The target was a tRNA-specific adenosine deaminase from Actinomycetota, or possibly one domain of it. The site of interest combined strands near its C-terminal end with neighbouring loops and helices.

Target sequence: MEHTVKITGEHKDLYRGSFRDTPDEKIMRKALCLAHAAGEKGEIPVGAVIADVNGKTIAEGFNKREESKDPTDHAEIIAIRKASQMLKDWRLSGLTLFVTMEPCTMCAGAIVTSRISRVVFGAFNNKTGSVGSRIDILRDEILNTNIEVVSGVLISECEGVLAKFFADLR

Starting minibinder, 69 residues: MLLTDRQRHKAERYGASLGMDDEAMRVLRAIAHGEGFKSQEEAVEALRELFAEFGDPESNDEFIERLLQ

Co-folded model of the target and the binder:
Amino acid sequence: MEHTVKITGEHKDLYRGSFRDTPDEKIMRKALCLAHAAGEKGEIPVGAVIADVNGKTIAEGFNKREESKDPTDHAEIIAIRKASQMLKDWRLSGLTLFVTMEPCTMCAGAIVTSRISRVVFGAFNNKTGSVGSRIDILRDEILNTNIEVVSGVLISECEGVLAKFFADLR
Amino acid sequence: MLLTDRQRHKAERYGASLGMDDEAMRVLRAIAHGEGFKSQEEAVEALRELFAEFGDPESNDEFIERLLQ
């Protein structure tokens, strides 16, 4: 399927859509698969992937709060713990965290502490989102944080998995 | 960069609130990064044109004014 959005002037061809996923979108699709799996288990469907600069998956996580009886077992926390274990290092510098929904305050704090360099997320979290929706922990002058953030990646699909989950609960 | 990281993120959030699909969001991010634009004015006009496909002119103009403050 081909999408085209018109931009006037000399820049029109720069923005012509294509059928192929971008590198970030490819990895977000992996996070979406994890989100779907969490939903099938009765968890809020959020998935996370930590990848290196070449796009190689280092670790994965999905919501496990109900399964583990642990209120901190969010997709991001699980992915961060696994990445640290895989690399045998608490410092996750140079890595990108992909997550299907904007991190909450707890997860944003964990991202800062782990020294993750870049965060990519899909759906905005208007209730507890702490990467721009309610507050912004990742880019705060007082906290001296300046983590690169890309938002709205595969937003329609990321919103869709959440909407389906909550519709099915009724 | 013609827009700061915060300005870029605010534009992304605004686009999402207008119901932009994945392709429109990809275009939004390209404009917000400023690649291929000679000035902030050019990039902002491209954003205005993109937003016009999804939002009403008054709301879009108010957003752009806040973005640049």
């Amino acid at each position: 399927m081909e999408h085209t959005v018109k931009i006037t002037g000399e820049h029109k061809d720069l923005y012509r859509g294509s059928f192929r996923d971008t590198p970030d979108e490819k990895i977000m699709r992996k996070a979406l698969c994890l989100a779907h799996a969490a939903g099938e288990k009765g968890e809020i469907p959020v998935g996370a992937v930590i990848a290196d600069v070449n796009g190689k998956t280092i670790a994965e996580g999905f919501n496990k709060r109900e399964e583990s009886k642990d209120p901190t077992d969010h997709a991001e926390i699980i992915a961060i713990r696994k990445a640290s274990q895989m690399l045998k290092d608490w410092r996750l510098s140079g890595l990108t965290l992909f997550v299907t929904m904007e991190p909450c305050t707890m997860c944003a704090g964990a991202i800062v502490t782990s020294r993750i360099s870049r965060v990519v997320f899909g759906a905005f979290n208007n209730k507890t989102g702490s990467v721009g929706s309610r507050i912004d922990i990742l880019r705060d002058e007082i906290l001296n944080t300046n983590i690169e953030v890309v938002s709205g990646v595969l937003i329609s699909e990321c919103e869709g998995v959440l909407a389906k989950f909550f519709a099915d609960l009724r | 960069m013609l827009l700061t990281d915060r300005q870029r993120h605010k534009a992304e959030r605004y686009g999402a609130s207008l119901g932009m699909d994945d392709e429109a969001m990809r275009v939004l991010r390209a404009i917000a990064h400023g690649e291929g634009f000679k000035s902030q004015e050019e990039a902002v006009e491209a954003l205005r044109e993109l937003f016009a496909e999804f939002g009403d002119p008054e709301s879009n103009d108010e957003f752009i004014e806040r973005l640049l403050q």

All structures and outcomes here came from computer prediction, and none was confirmed by experiment. The starting binder could not be placed on the target with confidence.

## Design 1

Mutating the binder's Asp22 to Pro, Glu49 to Gln and Leu50 to Gln gave a design that ranked worse than the start. Neither had a reliable placement, so contacts could not explain the difference.

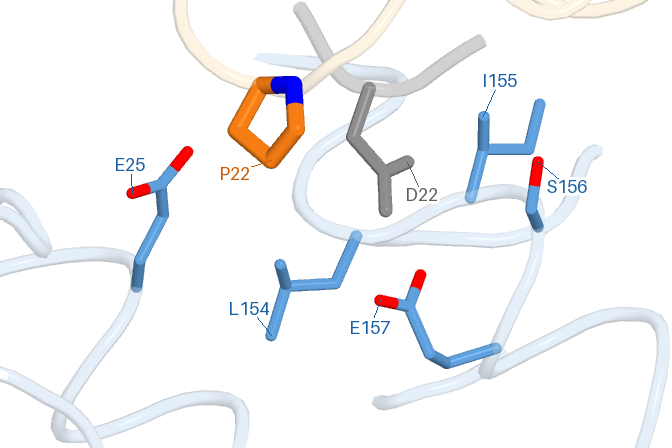
Asp22 to Pro near target Glu25 and Leu154 to Glu157, with the old side chain gray, the new one orange and target residues blue. The close-ups each come from a single predicted structure, whose polar contacts are dashed; the text counts only contacts that most of the models share.

## Design 2

Arg29 to Ile, in the binder's second helix, scored far above the start. The binder now had a defined position, with Ile29 against target Val150 and Val153. A branched hydrocarbon probably suited these valines better than a long, charged arginine. This became the best design so far.

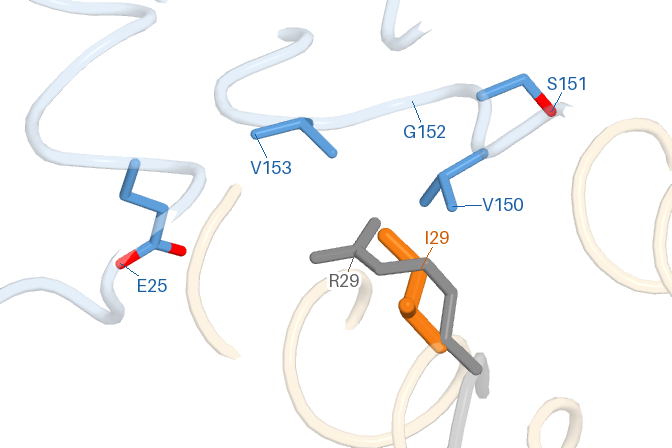
Arg29 to Ile beside target Glu25 and Val150 to Val153.

## Design 3

Ala16 to Leu, in the first helix, was predicted to diminish binding sharply. Alanine had rested against target Phe124, and with leucine the placement became uncertain. The gap may have had room for little more than a methyl group, and Ala16 stayed.

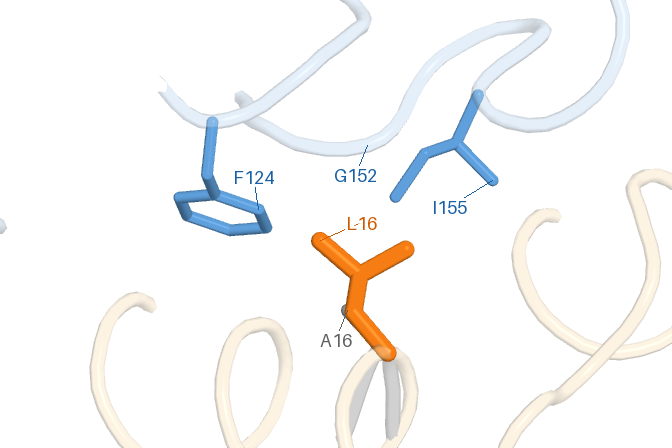
Ala16 to Leu, overlaid on the earlier pose, with target Phe124, Gly152 and Ile155.

## Design 4

Glu45 to Ala, in the third helix, ranked about level with the best design so far. Neither side chain touched the target consistently, and the mutation was not kept.

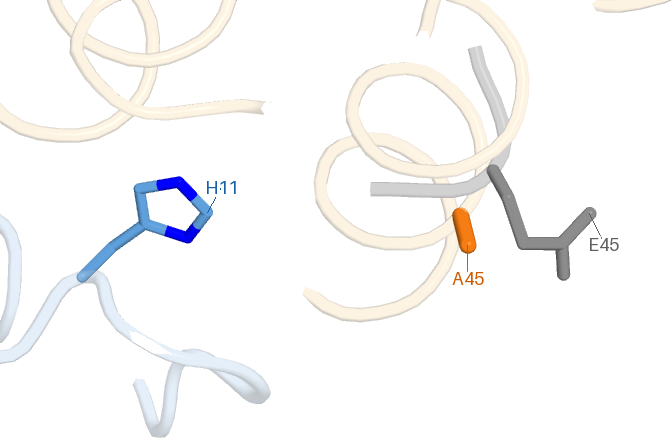
Glu45 to Ala near target His11.

## Design 5

Asp5 to Gln, Glu12 to Arg and Phe37 to Leu together scored far below the best design so far, and the binder lost its defined position. Asp5 had lain against target Arg139, while Phe37, in a loop, had no consistent partner. Glu12 had hydrogen-bonded to the side chain and backbone of target Ser151. Arginine is a donor and could hardly replace that acceptor, but this design could not assign blame to one mutation.

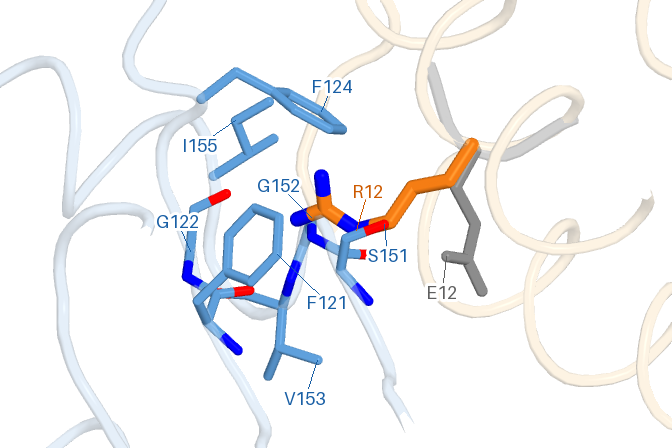
Glu12 to Arg, overlaid on the earlier pose, with target residues including Phe121, Phe124 and Ser151.

## Design 6

With Ile31 mutated to Glu, the design was expected to be a much weaker binder, and it had no dependable placement. Ile31 had made no regular target contact, so lost contacts did not explain this. A charge on this part of the second helix may have disturbed the binder's own packing.

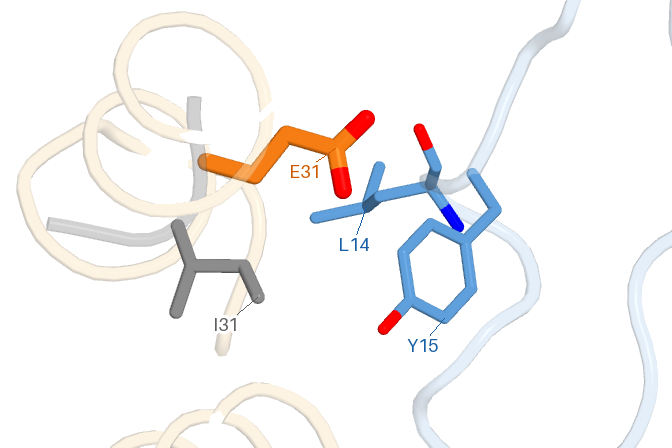
Ile31 to Glu, overlaid on the earlier pose, near target Leu14 and Tyr15.

## Design 7

Met25 to Gly ranked far worse than the best design so far. Methionine had covered target Gly152, and without it the binding mode was unresolved. Glycine likely left a hollow there and may also have loosened the second helix.

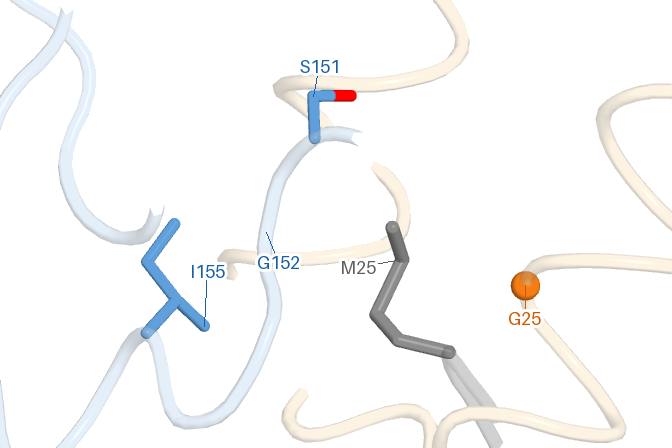
Met25 to Gly beside target Ser151, Gly152 and Ile155.

## Design 8

The combination of Arg13 to Tyr, Glu35 to Lys and Leu50 to Met was predicted to diminish binding greatly. No reliable placement remained. Of the replaced residues, only Arg13 had steadily engaged the target, lying against Phe124 and hydrogen-bonding to Ser133. That made its loss the natural suspect, though it was not tested alone.

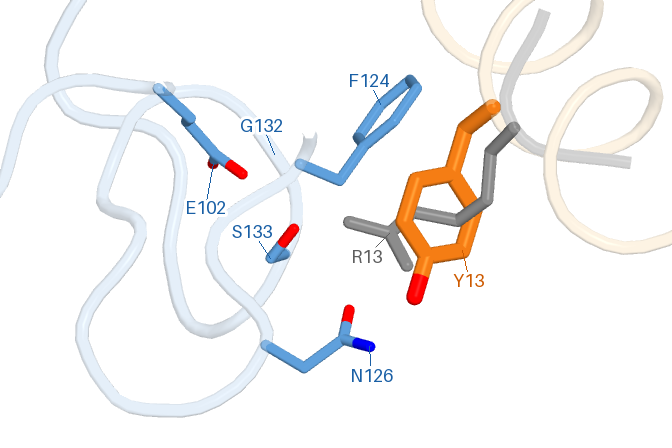
Arg13 to Tyr among target Glu102, Phe124, Asn126, Gly132 and Ser133.

## Design 9

Asp5 to Gln, this time alone, was predicted to boost binding. Gln5, in the first helix, kept the contact with target Arg139 and added hydrogen bonds to Asn146 and the backbone of Ile147 and Val149. Its longer reach and its amide, which both donates and accepts, probably let it pair with that exposed backbone. The binder's Glu49 also picked up a contact with target Ile7.

This became the best design so far, and it suggested that the loss in design 5 involved Arg12, Leu37 or both.

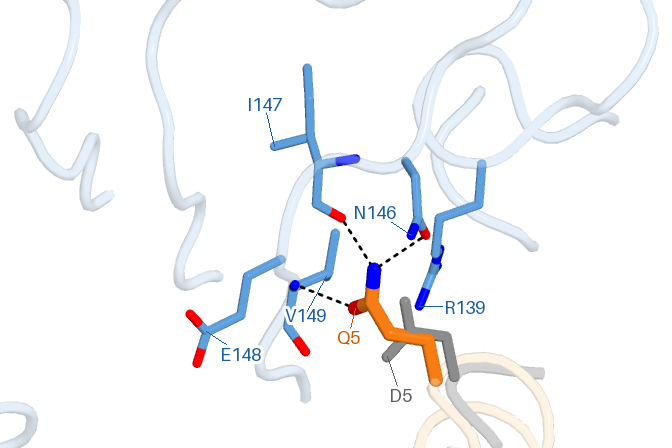
Asp5 to Gln with target Arg139 and Asn146 to Val149.

## Design 10

Met20 to Phe, in a binder loop, scored about the same as the best design so far. Both residues only grazed target Ile155 and Ser156. The binder's Arg8 gained a salt bridge to target Glu148, while Glu49 lost its contact with target Ile7. Met20 remained.

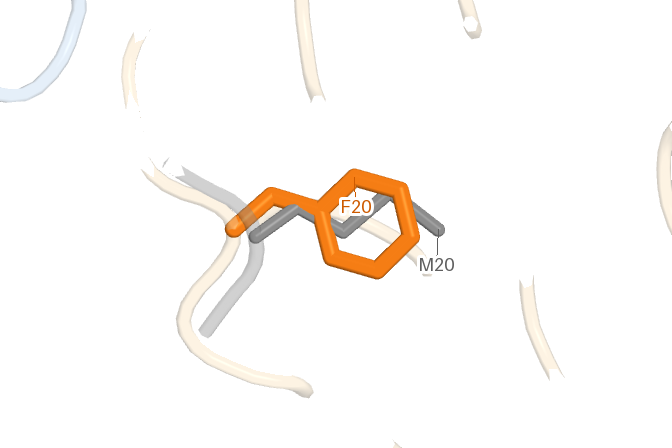
Met20 to Phe, with no target residue near enough to show.

## Design 11

Mutating Arg26 to Met produced what was expected to be a far weaker binder. From the second helix, arginine had touched target Thr22 and formed a salt bridge with Glu25. Methionine offered length without charge, which plausibly explained why the binder no longer settled in a clear position.

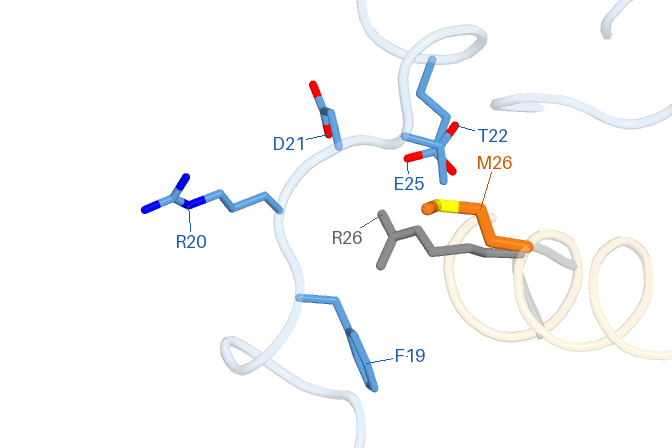
Arg26 to Met, overlaid on the earlier pose, with target Phe19 to Thr22 and Glu25.

## Design 12

Asp22 to Glu ranked far worse, although the binder still had a defined position. Asp22, in the second helix, had touched target Leu154 and hydrogen-bonded to the backbone of Ile155, Ser156 and Glu157. Glutamate kept only the bond to Glu157.

Both acids sat near the negative charge of Glu157, so length was the likelier issue. Aspartate seemed to cap the start of a target helix, where backbone NH groups are exposed, and an extra methylene probably spoiled that geometry.

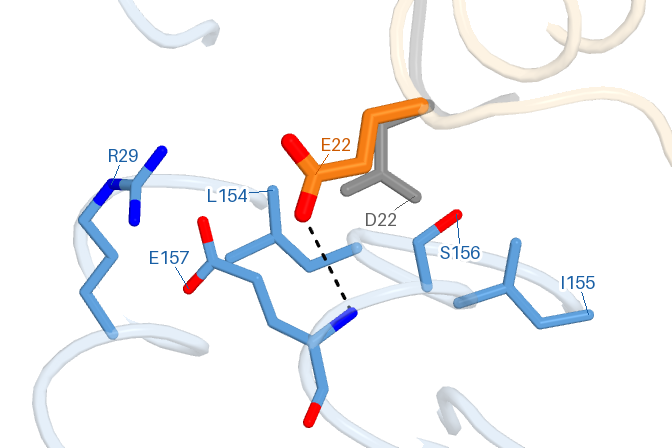
Asp22 to Glu with target Arg29 and Leu154 to Glu157.

## Design 13

Gln5 to Glu, Asp21 to Glu and Ile31 to Met jointly scored far below the best design so far, leaving the placement uncertain. Glutamate could not donate hydrogen bonds to the target backbone as Gln5 could, but Asp5 had earlier allowed a defined position, so that may not have been the whole cause. Ile31 had by now been touching target Ile7, and Asp21 had brushed target Ser156. The effects could not be separated.

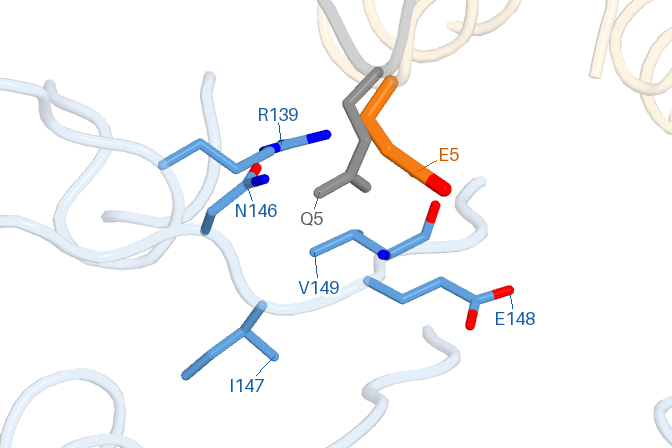
Gln5 to Glu, overlaid on the earlier pose, with target Arg139 and Asn146 to Val149.

## Design 14

Leu28 to Val left predicted binding essentially unchanged. Neither residue engaged the target regularly from this spot in the second helix, and losing the contact between binder Glu49 and target Ile7 carried no evident cost. Leu28 was retained.

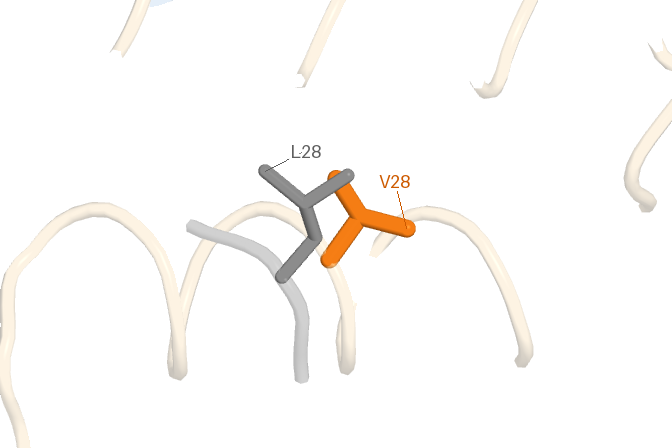
Leu28 to Val, with no target residue within drawing distance.

## Design 15

Arg6 to Met, in the first helix, ranked alongside the best design so far. A hydrogen bond to the backbone of target Arg139 gave way to a faint contact with Asp136, suggesting that the bond contributed little. The mutation was not carried forward.

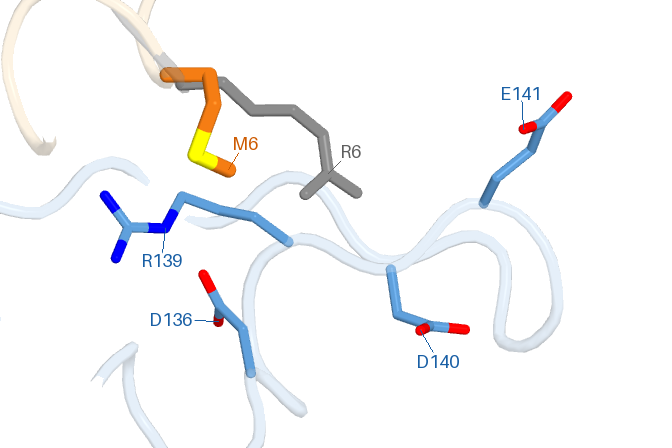
Arg6 to Met near target Asp136 and Arg139 to Glu141.

## Design 16

His9 to Phe, Lys10 to Ala and Met20 to Phe together scored above the best design so far, and all were kept. His9 had touched target Gly132 and hydrogen-bonded to Arg139. Phe9 gave up that bond but still touched both residues and also reached Phe124. Position 10 had no consistent partner before or after, and position 20 remained peripheral.

The binder shifted, with Arg13 losing its hydrogen bond to target Ser133 and Glu49 leaving target Ile7. Since Phe20 alone had made no difference, aromatic packing by Phe9 was a plausible source of the gain, but it was never separated from Ala10.

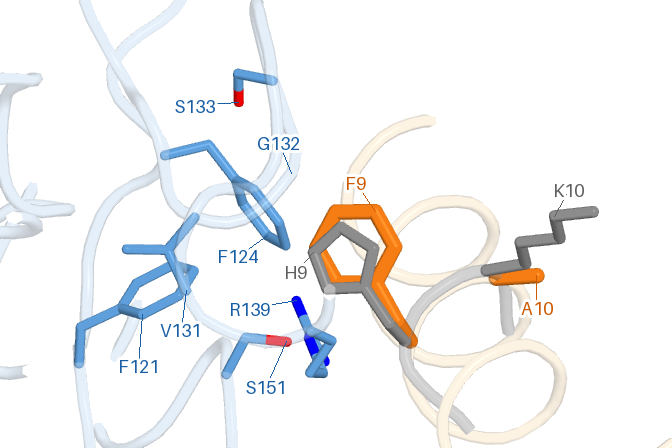
His9 to Phe and Lys10 to Ala, with target residues including Phe124, Gly132 and Arg139.

## The resulting binder

Design 16 was the best overall, ranking far better than the start with a confidently modelled interface. It carried Gln5, Phe9, Ala10, Phe20 and Ile29.

Final sequence: MLLTQRQRFAAERYGASLGFDDEAMRVLIAIAHGEGFKSQEEAVEALRELFAEFGDPESNDEFIERLLQ

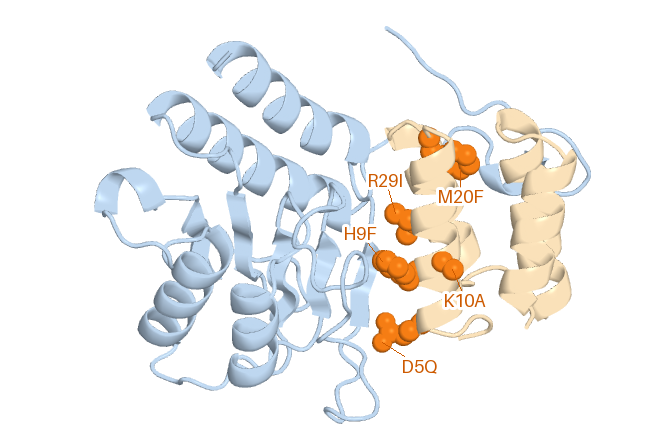
The final complex, with the target pale blue, the binder pale orange and side chains that differ from the start as orange spheres.

## What this target wanted

The predictions favored nonpolar packing surrounded by well-placed polar groups. On the binder's second helix, that meant a branched hydrophobic residue at 29 against target Val150 and Val153, and methionine at 25 over Gly152. It also meant a short acid at 22 for the backbone of Ile155 to Glu157, and a positive arginine at 26 for Glu25.

On the first helix, they favored an amide at 5 for target Asn146 and the adjacent backbone, and a small residue at 16 against Phe124. Support for Phe9 and Arg13 beside Phe124, and for Glu12 at Ser151, came only from combined mutations. The third helix contacted target Lys6 and Gly9 to His11 in the final model, but its contribution was not established.

The predictions argued against bulk at binder position 16, a longer acid at 22, glycine at 25, a neutral replacement at 26 and an acid at 31. Positions 6, 20, 28 and 45 tolerated the single mutations tried.